# Variants of a minibinder against an AsnC family transcriptional regulator

The target is an AsnC family transcriptional regulator from Bacillales.

Target sequence: MDQIDYKILSSLHDNARMPISELSRMIAMSQPAVTERLRKLEDQGVITGYRAEISPRKLGKHTTSFVLFKTNNCKDFLAFTETSPEVIDLYRISGEYNYLMKVLTETTESLAAFLDACSAFGFSTPLIVLSTPFEDKSPVADRLSDEASQGKPEPVARGM

Starting binder sequence: GKEEREVKRLSKLIRKAIKEKAKKSSGSEYEYYVMLYERPLKVLAKSENAVEKLKKFLKKLKQ

This is the structural model for those sequences.
């Protein structure tokens, strides 16, 4: 991958609905050339999909937690989590705990009820998210040139 | 057989314990909490060593 590919990826990370015409202008390439690069990035599995970002709060899901889970019944726990809409991410992790899951519930009371249900399979340590300074930062930011890694305002015109 | 009958017996006891536990929460959310607690019951009843696991679950619900 080259700097043009990283610029495309960065732009789509910020706006997955960016028109080909806008991408074309930003990277100074023809629309067919941009289209071919996109197709190649998709075919190679560099771009794995396009998704809307959905606000849990707007769905009434006001409590986000990360739950560490320890179990001797991994098969049963996995079966339970696969059918649990509260669990939006599940990771097998190293260390004392077997799993880390991201859990969305309406309230801390419904979180407590969900954790009680989980207790059939093992032991949980919930870490309730109190605030989210940032999430989903771009994985390509370190691959961009200094010109492309833009956090600076436009230069102020001199002589005014 | 005998094990299937014991699973049915334990499942009935567990459902009773779930309903008792759910009554201690908000009455307006009673049916939601009953549904939520029944999920592990369904998994354990179909699992290997179901009788042992269901006995353990029942004990935890009554704590």
């Amino acid at each position: 991958m080259d700097q043009i590919d990283y610029k495309i990826l960065s732009s789509l990370h910020d706006n997955a609905r960016m028109p080909i015409s806008e991408l074309s202008r930003m990277i100074a390439m023809s629309q067919p050339a941009v289209t071919e690069r996109l197709r190649k990035l998709e075919d190679q599995g560099v771009i794995t999909g396009y998704r809307a970002e959905i606000s849990p709060r707007k769905l009434g899901k006001h409590t986000t937690s990360f739950v560490l889970f320890k179990t001797n019944n991994c098969k049963d726990f996995l079966a339970f989590t696969e059918t649990s809409p509260e669990v939006i991410d599940l990771y097998r992790i190293s260390g004392e705990y077997n799993y880390l899951m991201k859990v969305l519930t309406e309230t801390t009371e419904s979180l407590a009820a969900f954790l009680d249900a989980c207790s059939a399979f093992g032991f949980s340590t919930p870490l309730i998210v109190l605030s989210t300074p940032f999430e989903d930062k771009s994985p390509v930011a370190d691959r961009l040139s200094d010109e492309a890694s833009q956090g600076k305002p436009e230069p102020v015109a001199r002589g005014m | 057989g005998k094990e299937e009958r014991e699973v049915k017996r334990l499942s009935k006891l567990i459902r009773k314990a779930i309903k008792e536990k759910a009554k201690k929460s908000s009455g307006s959310e009673y049916e939601y909490y009953v549904m939520l607690y029944e999920r592990p019951l369904k998994v354990l009843a179909k699992s290997e060593n179901a009788v042992e696991k269901l006995k353990k679950f029942l004990k935890k619900l009554k704590q």

All structures and outcomes described here are computed predictions, unverified by measurement.

Round 1. E29L replaces a glutamate in binder helix 2 that has no steady contact with the target. Binding is expected to increase relative to the starting design, and the variant becomes the baseline. L29 rests against target E109 and S110, while binder Y32 gains contact with target A113. Removing a negative charge near E109 may matter more than the added packing.

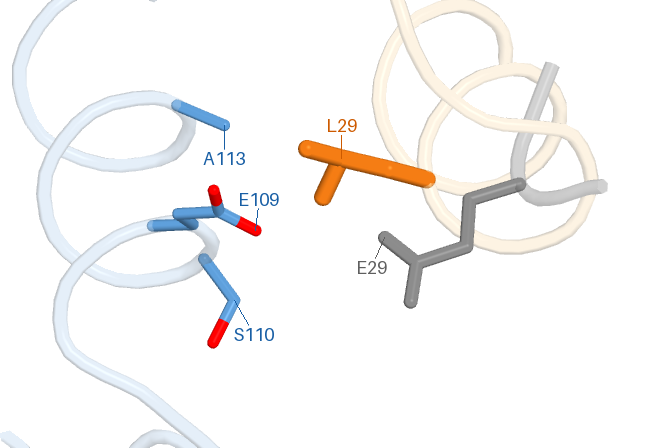
E29L with target E109, S110 and A113, showing the old side chain in gray, the new one in orange and target residues in blue. Here and below, any dashes link polar atoms that lie close in one sampled model; the text counts only contacts that most of the models share.

Round 2. K53N changes a helix 3 lysine that forms a salt bridge with target D76. In the prediction it comes out about level with the baseline, so K53 stays. The shorter, neutral asparagine only grazes target N73 and D76, which suggests that the salt bridge adds little overall.

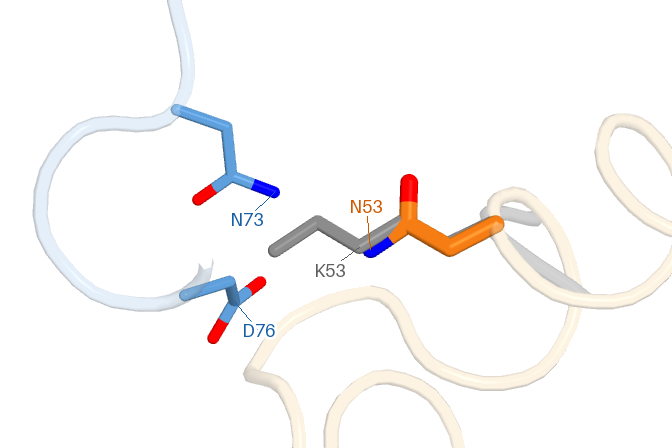
K53N with target N73 and D76.

Round 3. S47N alters a binder loop serine that lightly brushes target D76. With it in place, the binder is predicted to bind worse, and S47 is kept. N47 forms a hydrogen bond to D76, so the contacts alone do not explain the decline.

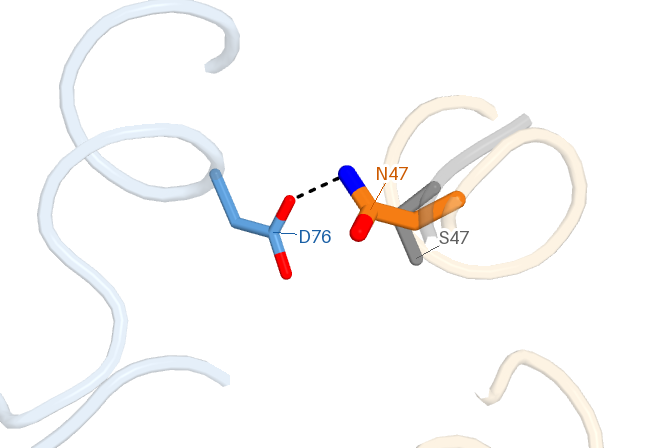
S47N beside target D76.

Round 4. Y33K replaces a helix 2 tyrosine that lies against target A113. The computed consequence for complex formation is a large loss, and the change is dropped. The variant has no reliable placement on the target. A flexible, charged lysine is probably a poor substitute for an aromatic ring covering a small nonpolar residue.

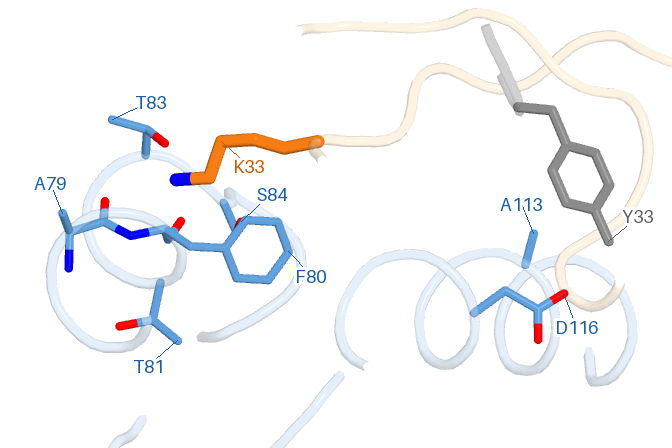
Y33K laid onto the baseline pose, with target A79, F80, T81, T83, S84, A113 and D116.

Round 5. F57Y adds a hydroxyl to a helix 3 ring that contacts target A120. Introduced into the baseline, it produces a predicted gain in binding and is carried forward. Y57 still meets A120, while binder R39 gains packing against target S84 and binder K60 against A120. L29 loses its contact with target S110. Since the ring keeps the same partner, the benefit may come from small adjustments across the interface.

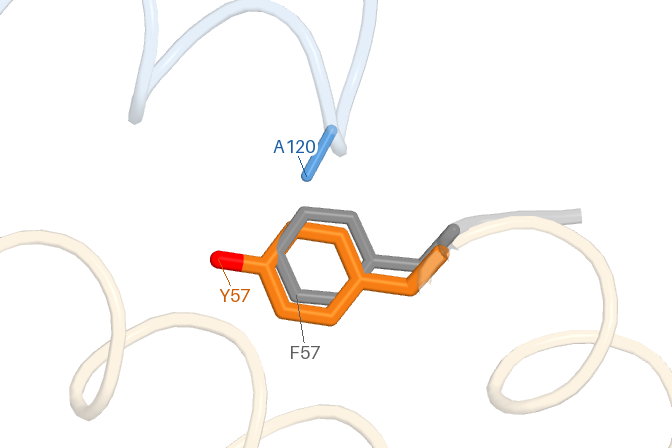
F57Y beside target A120.

Round 6. K60L replaces a helix 3 lysine lying against target S119 and A120. Binding is expected to stay about level with the baseline, which is unchanged. Leucine touches the same residues, suggesting that a hydrocarbon chain serves here with or without a charge.

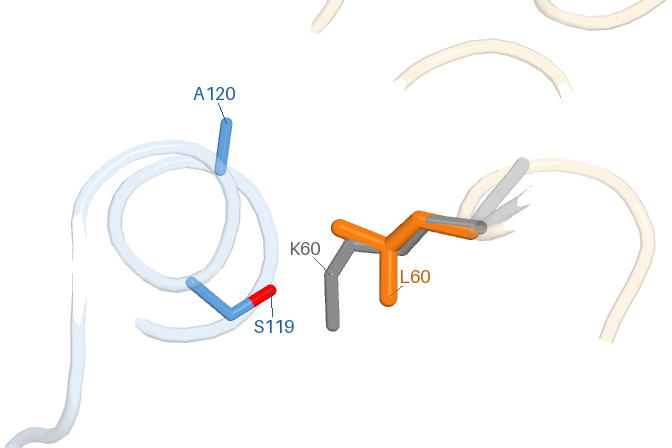
K60L with target S119 and A120.

Round 7. L29A shortens the leucine from round 1, which now contacts target E109. The variant is predicted to come out roughly even with the baseline, and L29 stays. Alanine makes no lasting target contact, supporting the inference that round 1 owes more to removing glutamate than to adding leucine.

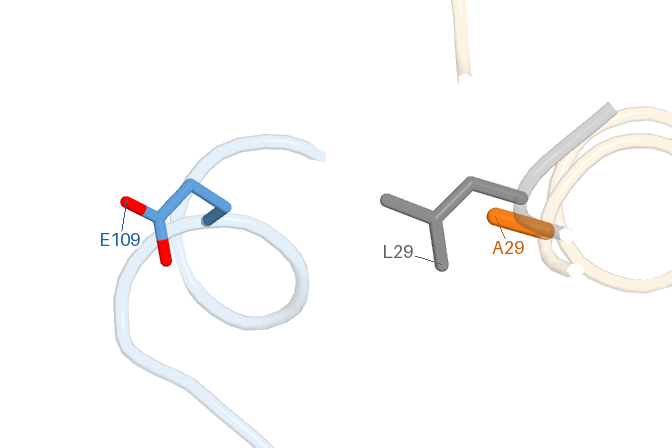
L29A beside target E109.

Round 8. P40I replaces a helix 2 proline nestled among target F80, A117, A120 and F121. With isoleucine in place, modelled binding is about the same, and the change is not adopted. I40 keeps those partners, and binder L36 gains contact with A117. However, binder K21 loses its salt bridge to target D116, and binder Y37 loses its packing against D116 and A117. Any benefit of the larger side chain may be offset by these losses.

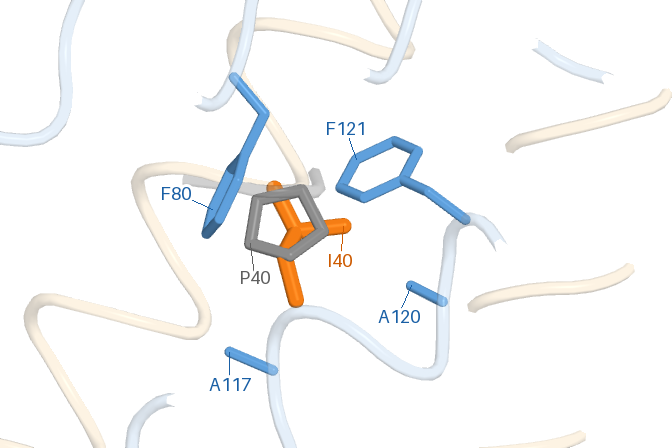
P40I with target F80, A117, A120 and F121.

Round 9. K21R+V43Y changes the helix 1 lysine paired with target D116 and a helix 2 valine seated among target D76, A79, F80 and F121. The predicted effect on binding is a large loss, and neither change is kept. R21 scarcely reaches D116. Y43 retains A79 and F80 and hydrogen-bonds to target T83, but gives up D76 and F121. The ring may be too large for the valine's site, although the effects of the two changes cannot be separated.

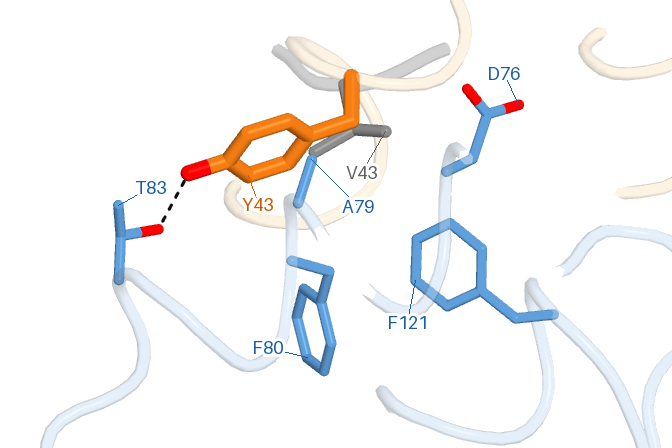
V43Y with target D76, A79, F80, T83 and F121.

Round 10. V43E puts an acid in place of the same valine, amid target D76, A79, F80 and F121. It produces a large loss in predicted binding, so V43 stays. E43 holds only A79 and F80. A carboxylate is probably costly to bury on this largely nonpolar patch, and D76 may repel it.

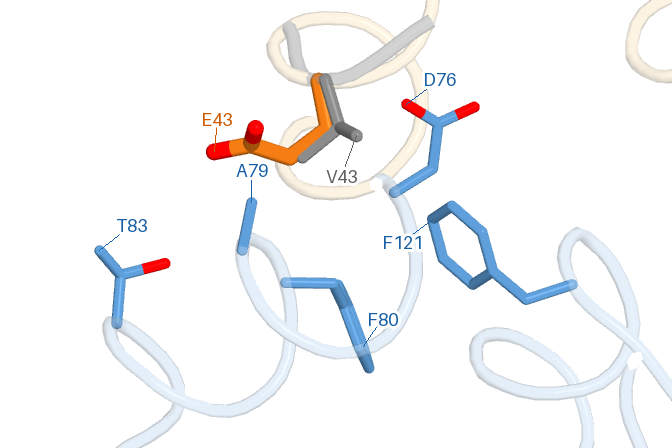
V43E with target D76, A79, F80, T83 and F121.

Round 11. R39M replaces a helix 2 arginine that lies along target F80 and S84, hydrogen-bonds to S84 and forms a salt bridge with target E86. Binding is expected to fall sharply, and the baseline stands. Methionine contacts target F80, T83 and S84 but makes neither polar interaction. Packing alone appears insufficient beside this target loop.

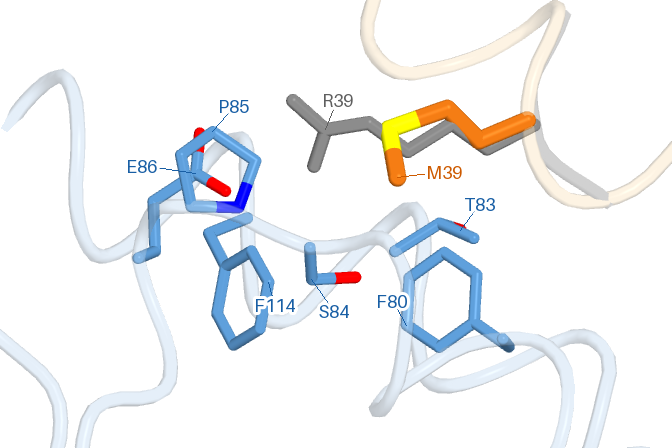
R39M with target F80, T83, S84, P85, E86 and F114.

Round 12. R39F puts an aromatic ring where the arginine meets target F80, S84 and E86. It is predicted to finish far behind the baseline and is set aside. F39 touches target F80, S84 and P85, but its nonpolar bulk apparently cannot replace the charge pairing and hydrogen bond.

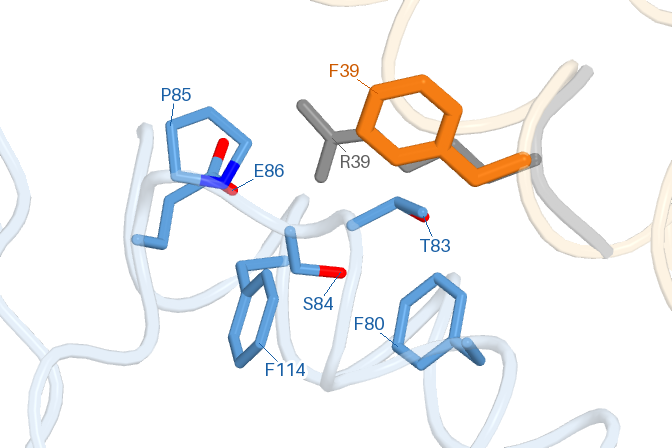
R39F with target F80, T83, S84, P85, E86 and F114.

Round 13. R39V substitutes a short, branched residue for the same arginine facing target F80, S84 and E86. With valine in place, the binder is predicted to bind far worse, and R39 remains. No dependable bound arrangement emerges. Valine lacks both the reach and the polar end of arginine, which likely accounts for the result.

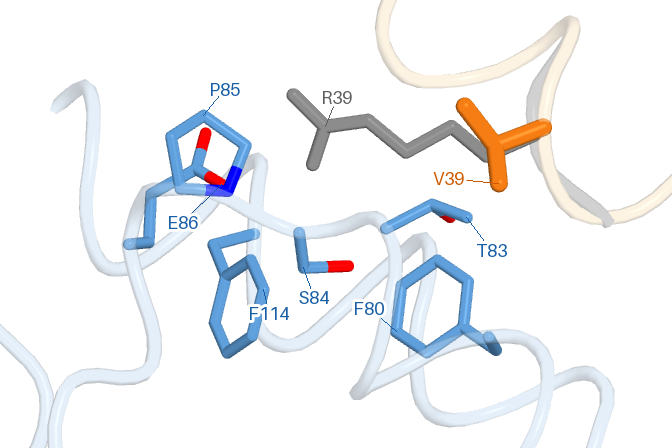
R39V with target F80, T83, S84, P85, E86 and F114.

Round 14. K60W places a large aromatic residue where lysine contacts target S119 and A120. The computed result is no appreciable difference in binding, so the baseline is retained. Like leucine, tryptophan keeps the same partners, while binder Y37 loses packing against target D116. The position seems tolerant of both size and charge.

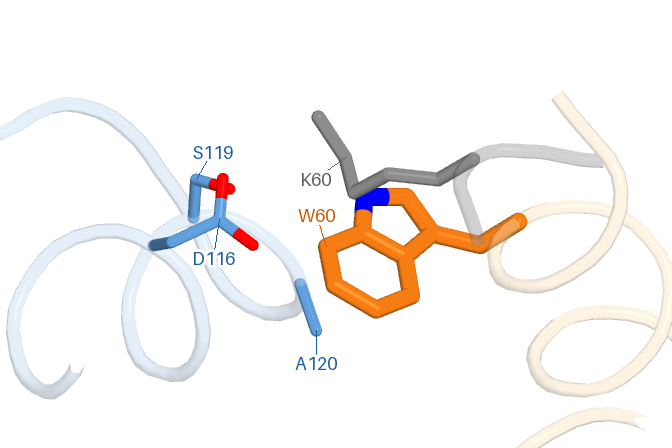
K60W with target D116, S119 and A120.

Round 15. L44F+K60L changes a helix 2 leucine touching target F121 and the lysine beside target S119 and A120. Introduced together, they produce a predicted gain in binding, and both enter the baseline. F44 spans target D76, A120 and F121, whereas L60 touches only A120. Because K60L alone is neutral on the same baseline in round 6, the broader reach of the phenylalanine is the likelier cause, though a joint effect is possible.

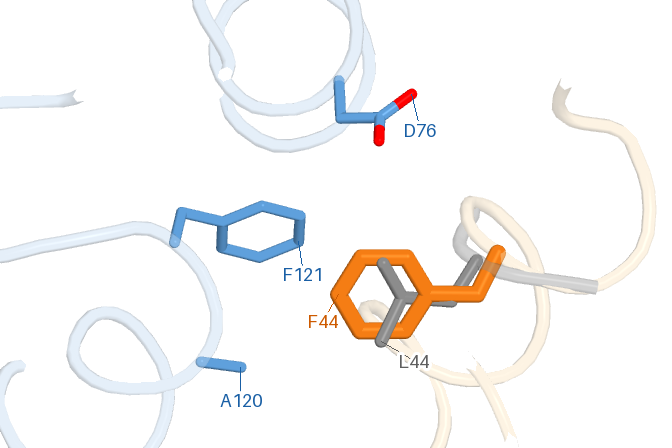
L44F with target D76, A120 and F121.

Round 16. L36M+R39M replaces a helix 2 leucine lying on target A113, F114 and A117, along with the arginine that engages target F80, S84 and E86. Binding is expected to decrease relative to the baseline, and neither change is kept. M36 contacts target E86, A113 and F114, and M39 contacts target F80, T83 and S84. Binder K21 also loses its salt bridge to target D116. Given round 11, the missing polar interactions of arginine are the probable cause.

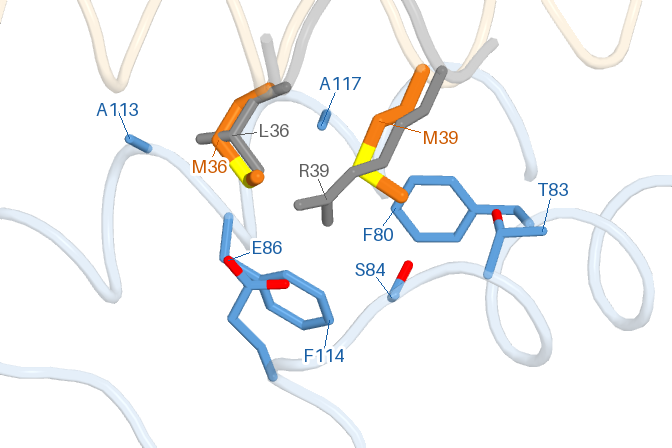
L36M+R39M with target F80, T83, S84, E86, A113, F114 and A117.

Round 17. Y33E substitutes glutamate for the tyrosine covering target A113. In the prediction it falls far behind the baseline, so Y33 stays. As with lysine, the variant cannot be placed on the target with confidence. Since both charges fare badly, the likely problem is losing the ring or burying a charge of either sign.

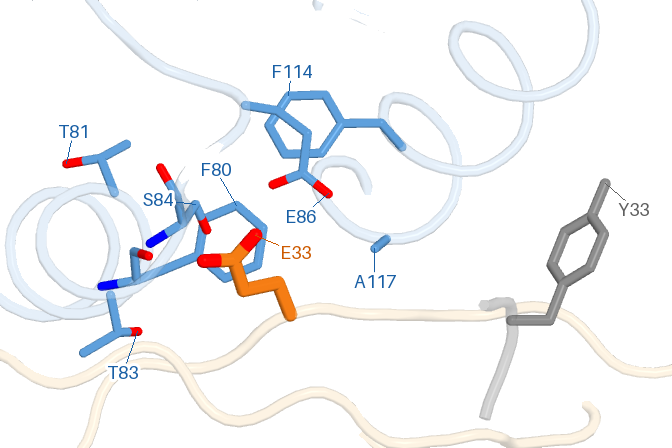
Y33E laid onto the baseline pose, with target F80, T81, T83, S84, E86, F114 and A117.

Round 18. R39M, now alone on the baseline carrying F44 and L60, again replaces the arginine at target F80, S84 and E86. With it in place, modelled binding is far worse, and the change is dropped. M39 touches target F80 and T83, with no bond to S84 or E86. The milder decline in round 16 hints that L36M partly compensates, but does not show that it would help alongside arginine.

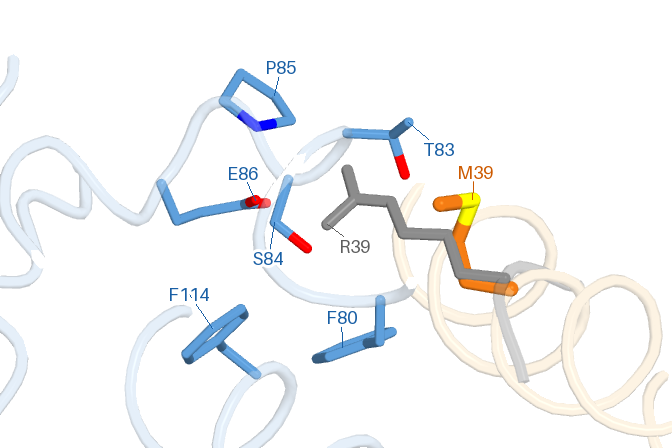
R39M with target F80, T83, S84, P85, E86 and F114.

Round 19. P40A replaces the helix 2 proline, which in this baseline contacts target F80, A120 and F121. The predicted consequence for binding is a gain, and the variant becomes the baseline. A40 touches only F80 and F121, while binder K21 loses its salt bridge to target D116 and binder F44 its contact with target D76. The contacts therefore do not explain the gain. Alanine may favor the helix by restoring the backbone NH that proline lacks, without the branched bulk that isoleucine brings in round 8.

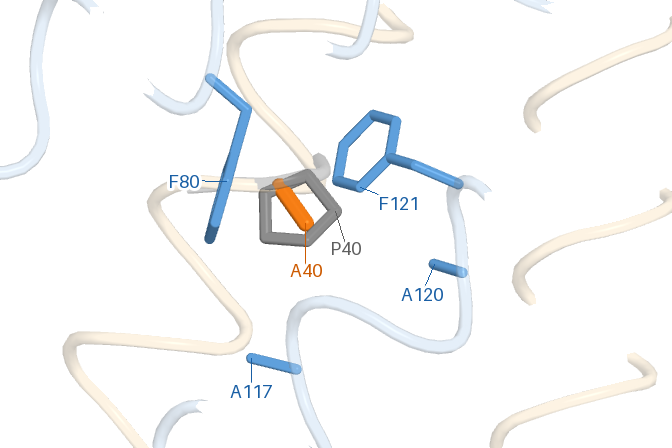
P40A with target F80, A117, A120 and F121.

The best design overall carries E29L+P40A+L44F+F57Y+K60L. It is predicted to bind far better than the starting design, and its interface is modelled with confidence.

Final binder sequence: GKEEREVKRLSKLIRKAIKEKAKKSSGSLYEYYVMLYERALKVFAKSENAVEKLKKYLKLLKQ

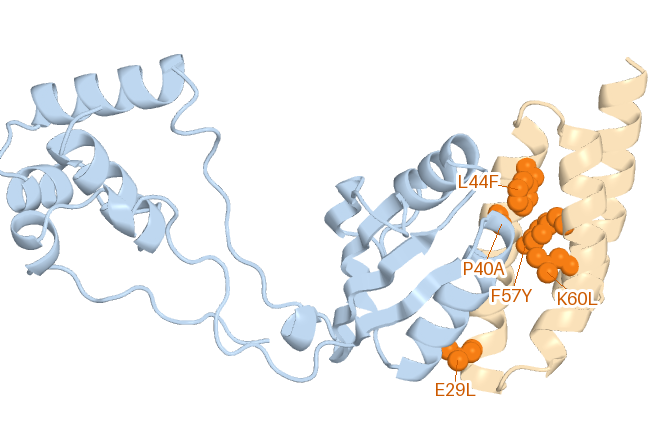
The final complex, with the target in pale blue, the binder in pale orange and side chains that differ from the start as orange spheres.

The predictions favor a binder whose helix 2 lays a mostly nonpolar face across target A79, F80, A113, F114, A117, A120 and F121. Three binder positions stand out: tyrosine at 33 over target A113, compact valine at 43 against target F80 and F121, and arginine at 39, which bonds to target S84 and E86. Binder Y32 and Y37 add hydrogen bonds to target E86 and D116, respectively, and binder L36 covers target A113 and F114, though none of these is varied alone.

Around this core, the favored binder residues are a small helix former at 40, phenylalanine at 44, tyrosine at 57 and an uncharged residue at 29. Position 53 accepts lysine or asparagine, and position 60 accepts lysine, leucine or tryptophan. The predictions disfavor a charge at 33, a nonpolar replacement at 39, asparagine at 47, and an acid or possibly a large ring at 43.